Design review of a nanobody against bacterial ribosomal protein uL18

The starting design was a 124-residue nanobody (VHH) that sat against the bacterial large ribosomal subunit protein uL18 mainly through its CDR3 loop and one face of its framework. All structures and binding effects described here are model predictions and should not be taken as experimental findings.

Target sequence: MATARDRKRKKIRAKISGTSTRPRLSVFKSNTAIYAQLIDDEKASTLVSASGSDAGKVGQEIAKKAIAKKINKIVFDRGGYIYTGKILALAEGARKAGLKF

Starting design: QVQLVESGGGLVQTGDSLRLSCAASGRTSSIKAMGWFRQAPGKERELVAAIGRSGRSTYYADFAKGRFTISRDNAKNMLYLRMSSLKPEDTAVYYCAADTGEDDDPTLTPYDYWGQGTQVTVSS

Modelled complex:
Amino acid sequence: MATARDRKRKKIRAKISGTSTRPRLSVFKSNTAIYAQLIDDEKASTLVSASGSDAGKVGQEIAKKAIAKKINKIVFDRGGYIYTGKILALAEGARKAGLKF
Amino acid sequence: QVQLVESGGGLVQTGDSLRLSCAASGRTSSIKAMGWFRQAPGKERELVAAIGRSGRSTYYADFAKGRFTISRDNAKNMLYLRMSSLKPEDTAVYYCAADTGEDDDPTLTPYDYWGQGTQVTVSS
């Protein structure tokens, strides 16, 4: 049976997609860590990724990796999570390090 | 293109009520969802309440349900948070936020404009 997050995630994915010039920042939160990936949905490939326990630092790390690949605009995919807490911290960390969304 | 200024914070006692206000200026016609966030020292910023452009779609965090009411006045470009039955745990800096993206769902978008915050301190 699908969870509330699973239903929200499907709804979000129906509305957004990443490209090579504006990839999708995908976020997943586990009990111990937060994970981020920049995805080109046209090529079905992960361009860069980062993970760790400090969401703000993960956001900064994924942004630095993206900029090193000349990517500064992305579409944010919060994975069906409400924009609060660690999800917010990751997104703001990425913005502070130079990603635009 | 959008500026947000909070007011109405202060020192109050447990059980008191307080109303926060947020004045929006600039390209206010582009604003969709608005929300109140809070951040206590050493904690992550968390969503308190959010409201869609029309005022019909609202969201409240569990700790806010039954105690806080979000509302907006689009003619005056104002966002409000009425807080009642305040507790020491509500002590935080409260931030006004606005989204100018395509989606009017107040929980689905990363807010792109923020105020500087107003301090609320609740003593016993």
């Amino acid at each position: 049976m699908a969870t509330a997050r699973d239903r929200k995630r499907k709804k979000i994915r129906a509305k957004i997609s990443g490209t090579s010039t504006r990839p999708r920042l995908s976020v997943f939160k586990s009990n111990t860590a937060i994970y981020a990936q920049l995805i080109d949905d046209e090529k079905a490939s992960t361009l860069v990724s980062a993970s760790g326990s400090d969401a703000g630092k993960v956001g900064q790390e994924i942004a630095k990796k993206a900029i090193a690949k000349k990517i500064n605009k992305i579409v944010f995919d919060r994975g069906g999570y409400i924009y609060t807490g660690k999800i917010l911290a990751l997104a703001e960390g990425a913005r502070k390090a130079g990603l635009k969304f | 293109q959008v500026q947000l200024v909070e007011s109405g914070g202060g020192l109050v006692q447990t059980g008191d009520s307080l109303r926060l206000s947020c004045a929006a200026s600039g390209r206010t016609s582009s604003i969709k969802a608005m929300g109140w966030f809070r951040q206590a020292p050493g904690k992550e910023r968390e969503l308190v309440a959010a409201i869609g452009r029309s005022g019909r779609s609202t969201y409240y965090a569990d700790f806010a349900k039954g105690r806080f009411t979000i509302s907006r006045d689009n003619a005056k470009n104002m966002l409000y948070l009425r807080m009642s039955s305040l507790k020491p745990e509500d002590t935080a800096v409260y931030y006004c936020a606005a989204d100018t993206g395509e989606d009017d769902d107040p929980t689905l978008t990363p807010y792109d404009y923020w105020g500087q915050g107003t301090q609320v301190t609740v003593s016993s």

Residues are numbered sequentially along each chain, not by an antibody scheme. In the binder's framework, F37, R45 and W114 gathered around target L88, with F37 also reaching Y83. Binder E44, R45 and L47 hydrogen-bonded to the target at K86, G85 and T84, respectively. Y59 in CDR2 and T107 in CDR3 both rested on target I82. Elsewhere in CDR3, D103 formed a salt bridge with target K15, L108 lay against I12 and R78, P110 met F76, Y83 and F101, and Y111 made a backbone hydrogen bond to R95.

Round 1 changed binder D103→Y and gave a predicted gain. The salt bridge to target K15 was lost, but the tyrosine hydrogen-bonded to the backbone of F76 and lay against F76 and R78. Binder L108 also picked up a contact with target Y81, and Y111 with Y83. An aromatic ring offers a broad surface to a phenylalanine or an arginine, and together with the nearby adjustments this probably outweighed an exposed charge pair. The variant became the working design.

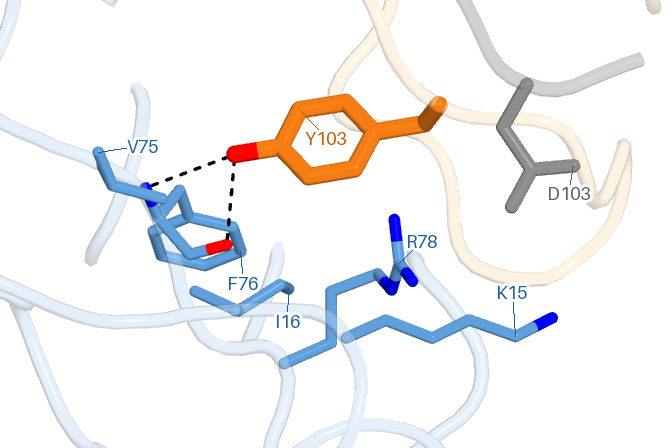
D103→Y near target K15, F76 and R78, with the old side chain in gray, the new one in orange and target residues in blue. These views use one predicted model apiece and draw its polar contacts as dashes; the description keeps to bonds found in a majority of the models.

Round 2 tried T109→V in CDR3, a change expected to hurt. The threonine had only grazed target R78 and Y83, yet with valine the complex could not be modelled reliably. Valine has nearly the same shape but lacks the hydroxyl, so that group may have helped to organize the loop. Threonine stayed.

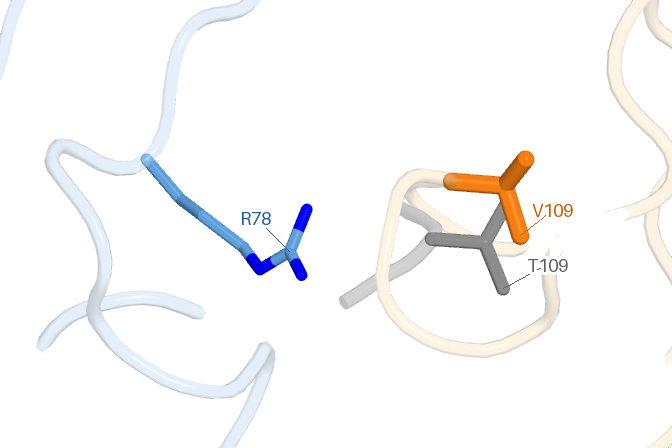
T109→V beside target R78.

In round 3, binder P110→E brought a large predicted loss. The proline had nestled among target F76, Y83 and F101 while its backbone hydrogen-bonded to R95, and the glutamate variant had no dependable placement. A charged group is costly to bury among aromatic rings, and removing proline also frees the backbone. Either effect could have contributed, and the change was dropped.

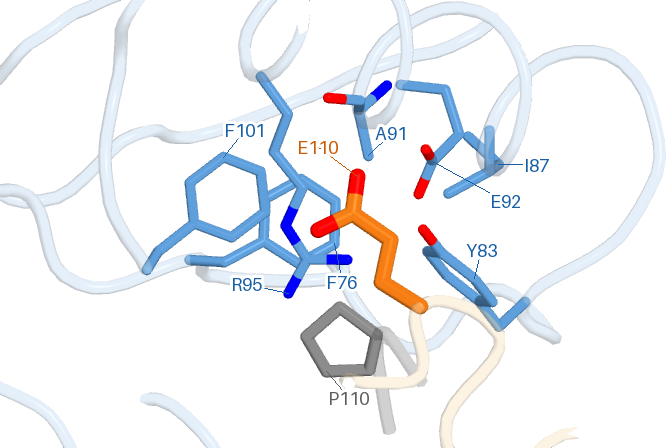
P110→E laid onto the earlier design's pose, among target F76, Y83, R95 and F101.

Round 4 put D105→W into CDR3 and was expected to hurt badly. At this stage the aspartate had no consistent contact with the target, so no lost interaction accounted for the result. The tryptophan variant's binding mode was uncertain. Trading a small, charged residue for a bulky ring may have disturbed the loop, and aspartate was retained.

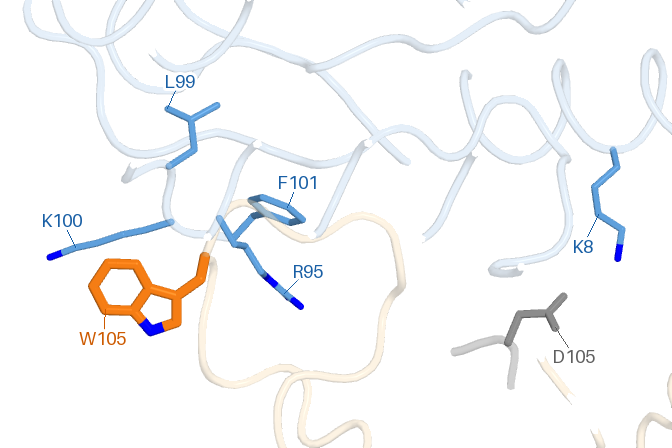
D105→W laid onto the earlier design's pose, with target K8, R95, K100 and F101.

Binder L108→G, in round 5, produced a large predicted gain. The leucine had leaned on target R78 and Y81 and made a backbone hydrogen bond to R78, whereas glycine only brushed F76, R78, Y81 and Y83. Fewer close contacts do not explain an improvement. One possibility is that leucine fitted awkwardly and its removal let the surrounding loop settle better. The working design now carried Y103 and G108.

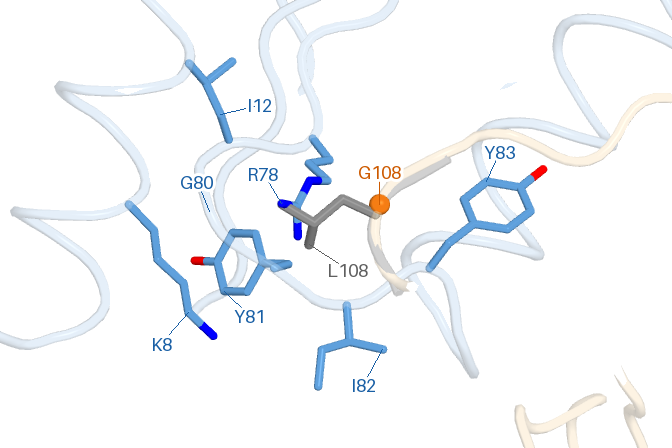
L108→G near target R78, Y81, I82 and Y83.

Round 6 made the neighboring change T107→G and left predicted binding about the same. The threonine's contact with target I82 disappeared, but the main-chain hydrogen bond that this position now shared with target Y83 survived. This suggested that the backbone mattered more here than the side chain. The working design kept T107.

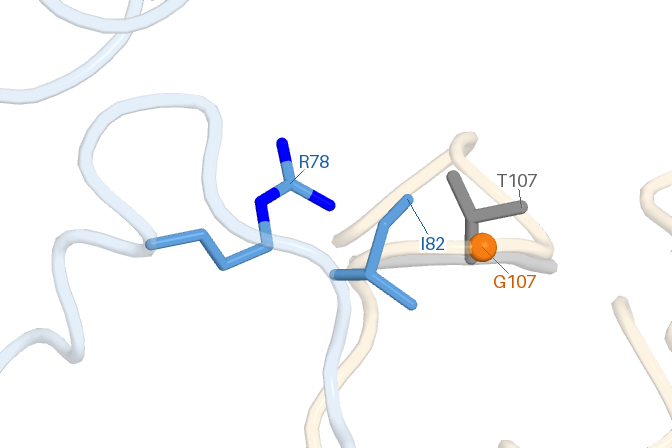
T107→G with target R78 and I82.

Round 7 lengthened an acidic CDR3 residue, D112→E, and this was expected to help. Both side chains made only glancing contact with target R95, so the contacts left the gain unexplained. The extra methylene might have placed the negative charge more favorably near the arginine, though no salt bridge appeared. E112 joined Y103 and G108 in the working design.

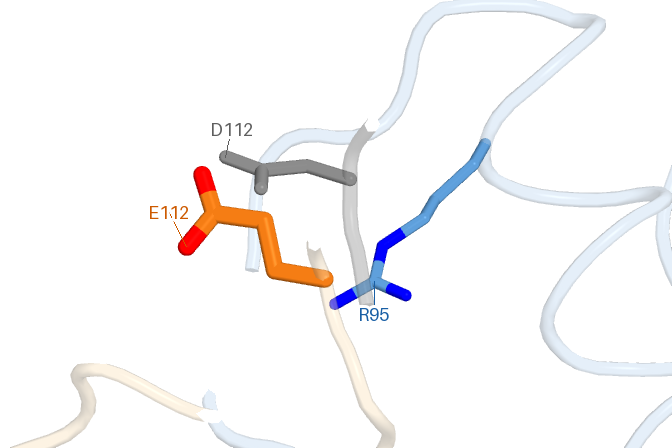
D112→E beside target R95.

In round 8, S54→D in CDR2 made no appreciable difference to the prediction. Neither residue held a lasting contact with the target. Although uL18 is rich in lysine and arginine, an added negative charge with no partner apparently offered little, and serine remained.

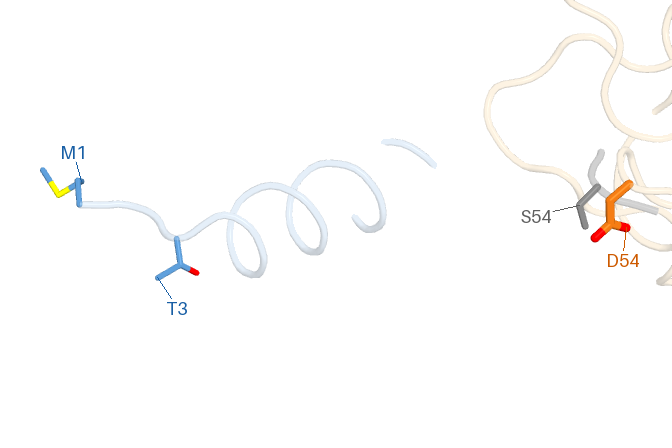
S54→D with target M1 and T3.

Round 9 returned to CDR3 with D105→S, and the result was a predicted loss. The aspartate's setting had changed since round 4: in the current working design it lay against target R78 and formed a salt bridge with it. Serine, shorter and uncharged, scarcely reached the arginine. Losing the charge pair was the likely cost, so D105 was kept.

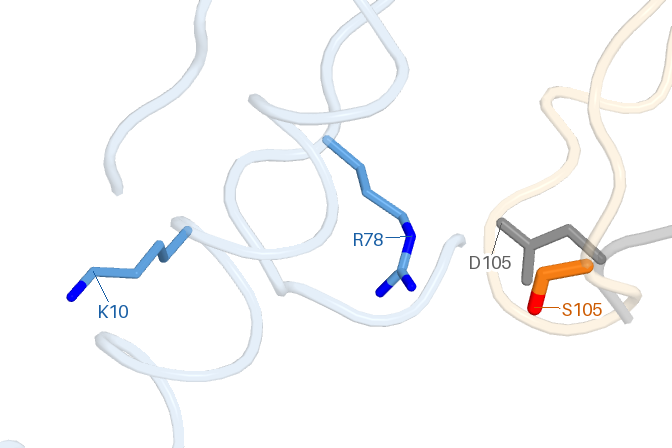
D105→S near target K10 and R78.

Round 10 tested binder G108→F, with an essentially neutral predicted effect. Where glycine had made only light contact, the phenylalanine settled against target R78, Y81 and I82. The position could therefore accept a large residue, and the benefit of removing leucine was unlikely to be a matter of size alone. A flat ring may suit the arginine and tyrosine better than a branched chain does. With no clear advantage from the added contacts, G108 stayed.

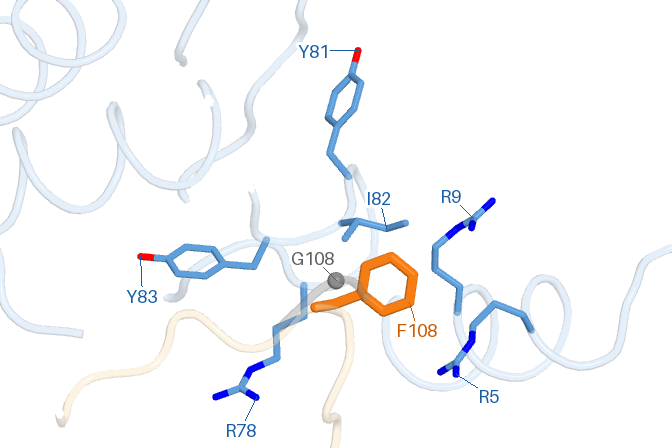
G108→F with target R78, Y81, I82 and Y83.

Round 11 changed Y59→E in CDR2, which was expected to hurt substantially. The tyrosine had covered target I82, while the glutamate made no persistent contact at all. An isoleucine offers a carboxylate nothing to pair with, so the loss of nonpolar cover was a plausible cause. Compared with round 6, this suggested that I82 depended more on binder Y59 than on T107. The change was discarded.

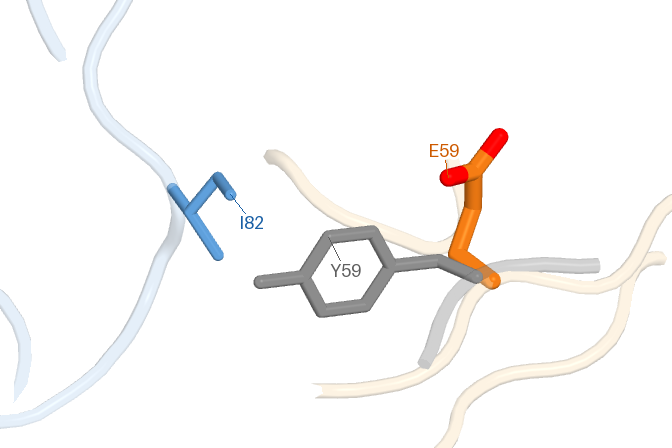
Y59→E beside target I82.

A change of binder P110→R in round 12 led to a large predicted loss. The proline had still been seated against target F76, Y83 and F101, with its backbone bond to R95, and the arginine variant could not be positioned with confidence. Both charges had now fared poorly here, consistent with a need for a compact nonpolar residue, a constrained backbone, or both. Proline remained.

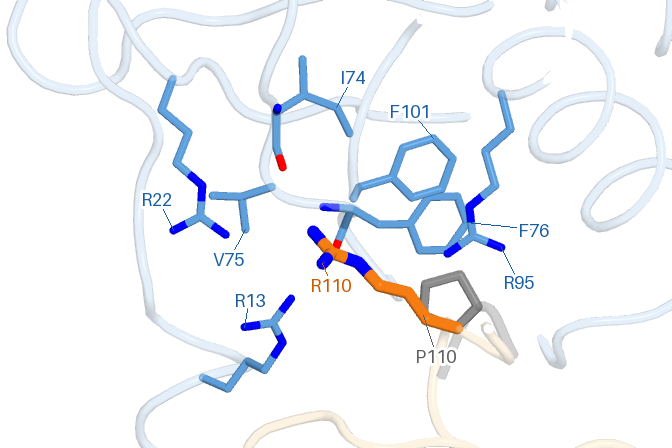
P110→R laid onto the earlier design's pose, with target R13, F76, R95 and F101.

Round 13 tried S54→T in CDR2, and predicted binding hardly moved. Like serine and aspartate, threonine stayed out of regular contact with the target. The position appeared to lie outside the interface, and the working design was unchanged.

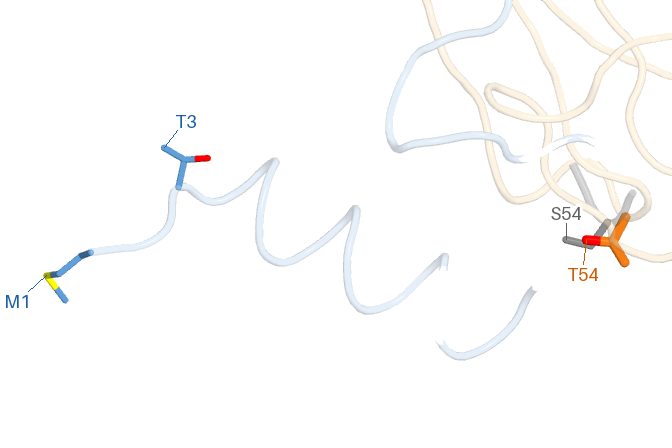
S54→T with target M1 and T3.

Round 14 trimmed binder T109→S, giving a predicted loss. Serine skimmed target R78 and Y83 much as threonine had, and binder E112 even gained closer contact with R95, so the contacts did not account for the decline. Valine had kept the branching and serine the hydroxyl, yet neither matched threonine. The loop may need both features to hold its shape, and T109 was retained.

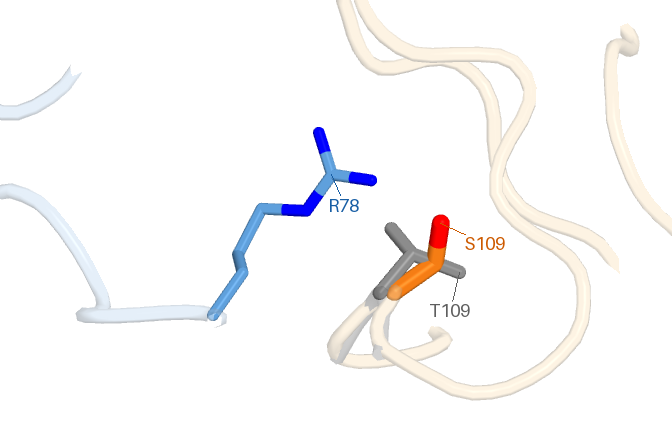
T109→S beside target R78.

In round 15, binder D105→T was expected to hurt severely. The salt bridge and close contact with target R78 gave way to a marginal touch. As with serine, a hydroxyl apparently could not stand in for the carboxylate. The contacts did not show why threonine fared worse than serine, although its branching might have strained the loop. Aspartate stayed.

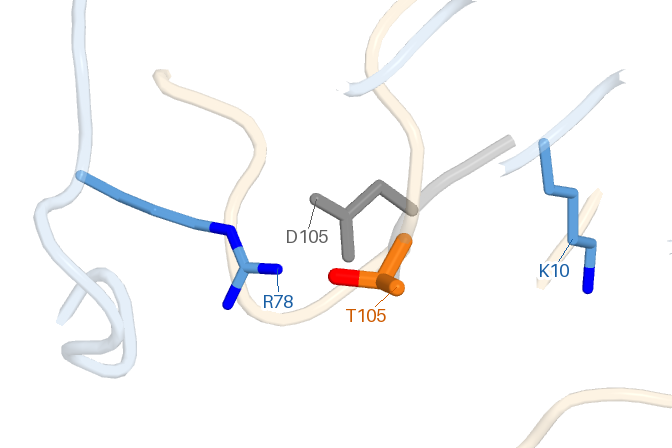
D105→T near target K10 and R78.

Round 16 introduced binder G108→E and returned a large predicted loss. This came despite the glutamate lying against target R78 and forming a salt bridge that glycine could not make. It may have competed with binder D105 for the same arginine, or been costly to shield from water beside the target's aromatic residues. Either would fit the tolerance of uncharged glycine and phenylalanine here. The change was not kept.

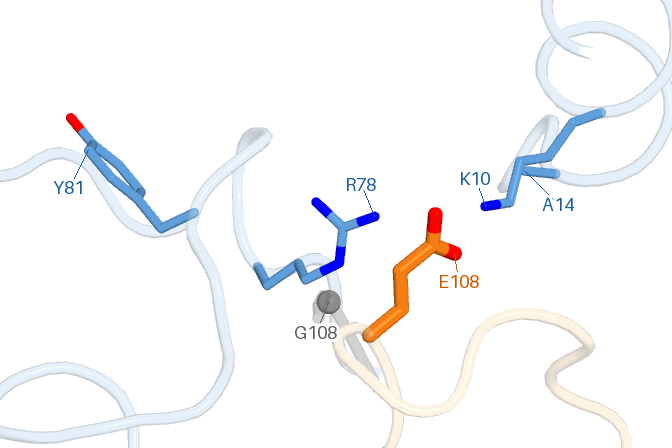
G108→E with target K10, R78 and Y81.

The best design overall was the one reached in round 7, combining D103→Y, L108→G and D112→E. It showed a large predicted gain over the start, and its interface was modelled with confidence. Binder Y103 now lay against target K10 instead of F76 and R78, so its contacts from round 1 had not persisted. D105 paired with target R78, and framework E44 formed a salt bridge with K86.

Final design: QVQLVESGGGLVQTGDSLRLSCAASGRTSSIKAMGWFRQAPGKERELVAAIGRSGRSTYYADFAKGRFTISRDNAKNMLYLRMSSLKPEDTAVYYCAADTGEYDDPTGTPYEYWGQGTQVTVSS

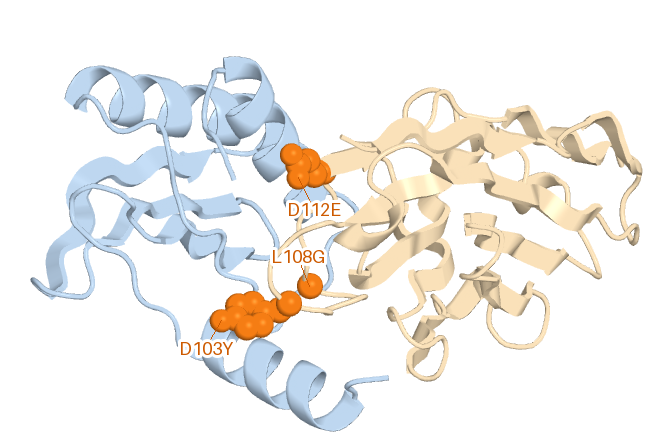
The whole final complex, with the target in pale blue, the binder in pale orange and the side chains that differ from the start as orange spheres.

For this target, the predictions favored a binder that covers the nonpolar surface formed by F76, I82, Y83, L88 and F101, with charge pairs at R78 and K86. On the binder, that meant proline at 110 against the aromatic cluster, tyrosine at 59 over I82, aspartate at 105 facing R78, and threonine at 109, probably to support the loop. Framework F37, E44, R45, L47 and W114 held the target's T84 to L88 stretch in both the starting and final models, though none was varied. Backbone hydrogen bonds from binder 107 to target Y83, and from 110 and 111 to R95, completed the interface.

The predictions also preferred tyrosine to aspartate at binder position 103, glutamate to aspartate at 112, and glycine or phenylalanine to leucine at 108, while 54 and the side chain at 107 tolerated the changes tried. They argued against either charge at 110, glutamate at 59 or 108, and replacing D105 or T109. Negative charge was favored only at particular positions on this basic target, and a new salt bridge did not by itself mean stronger predicted binding.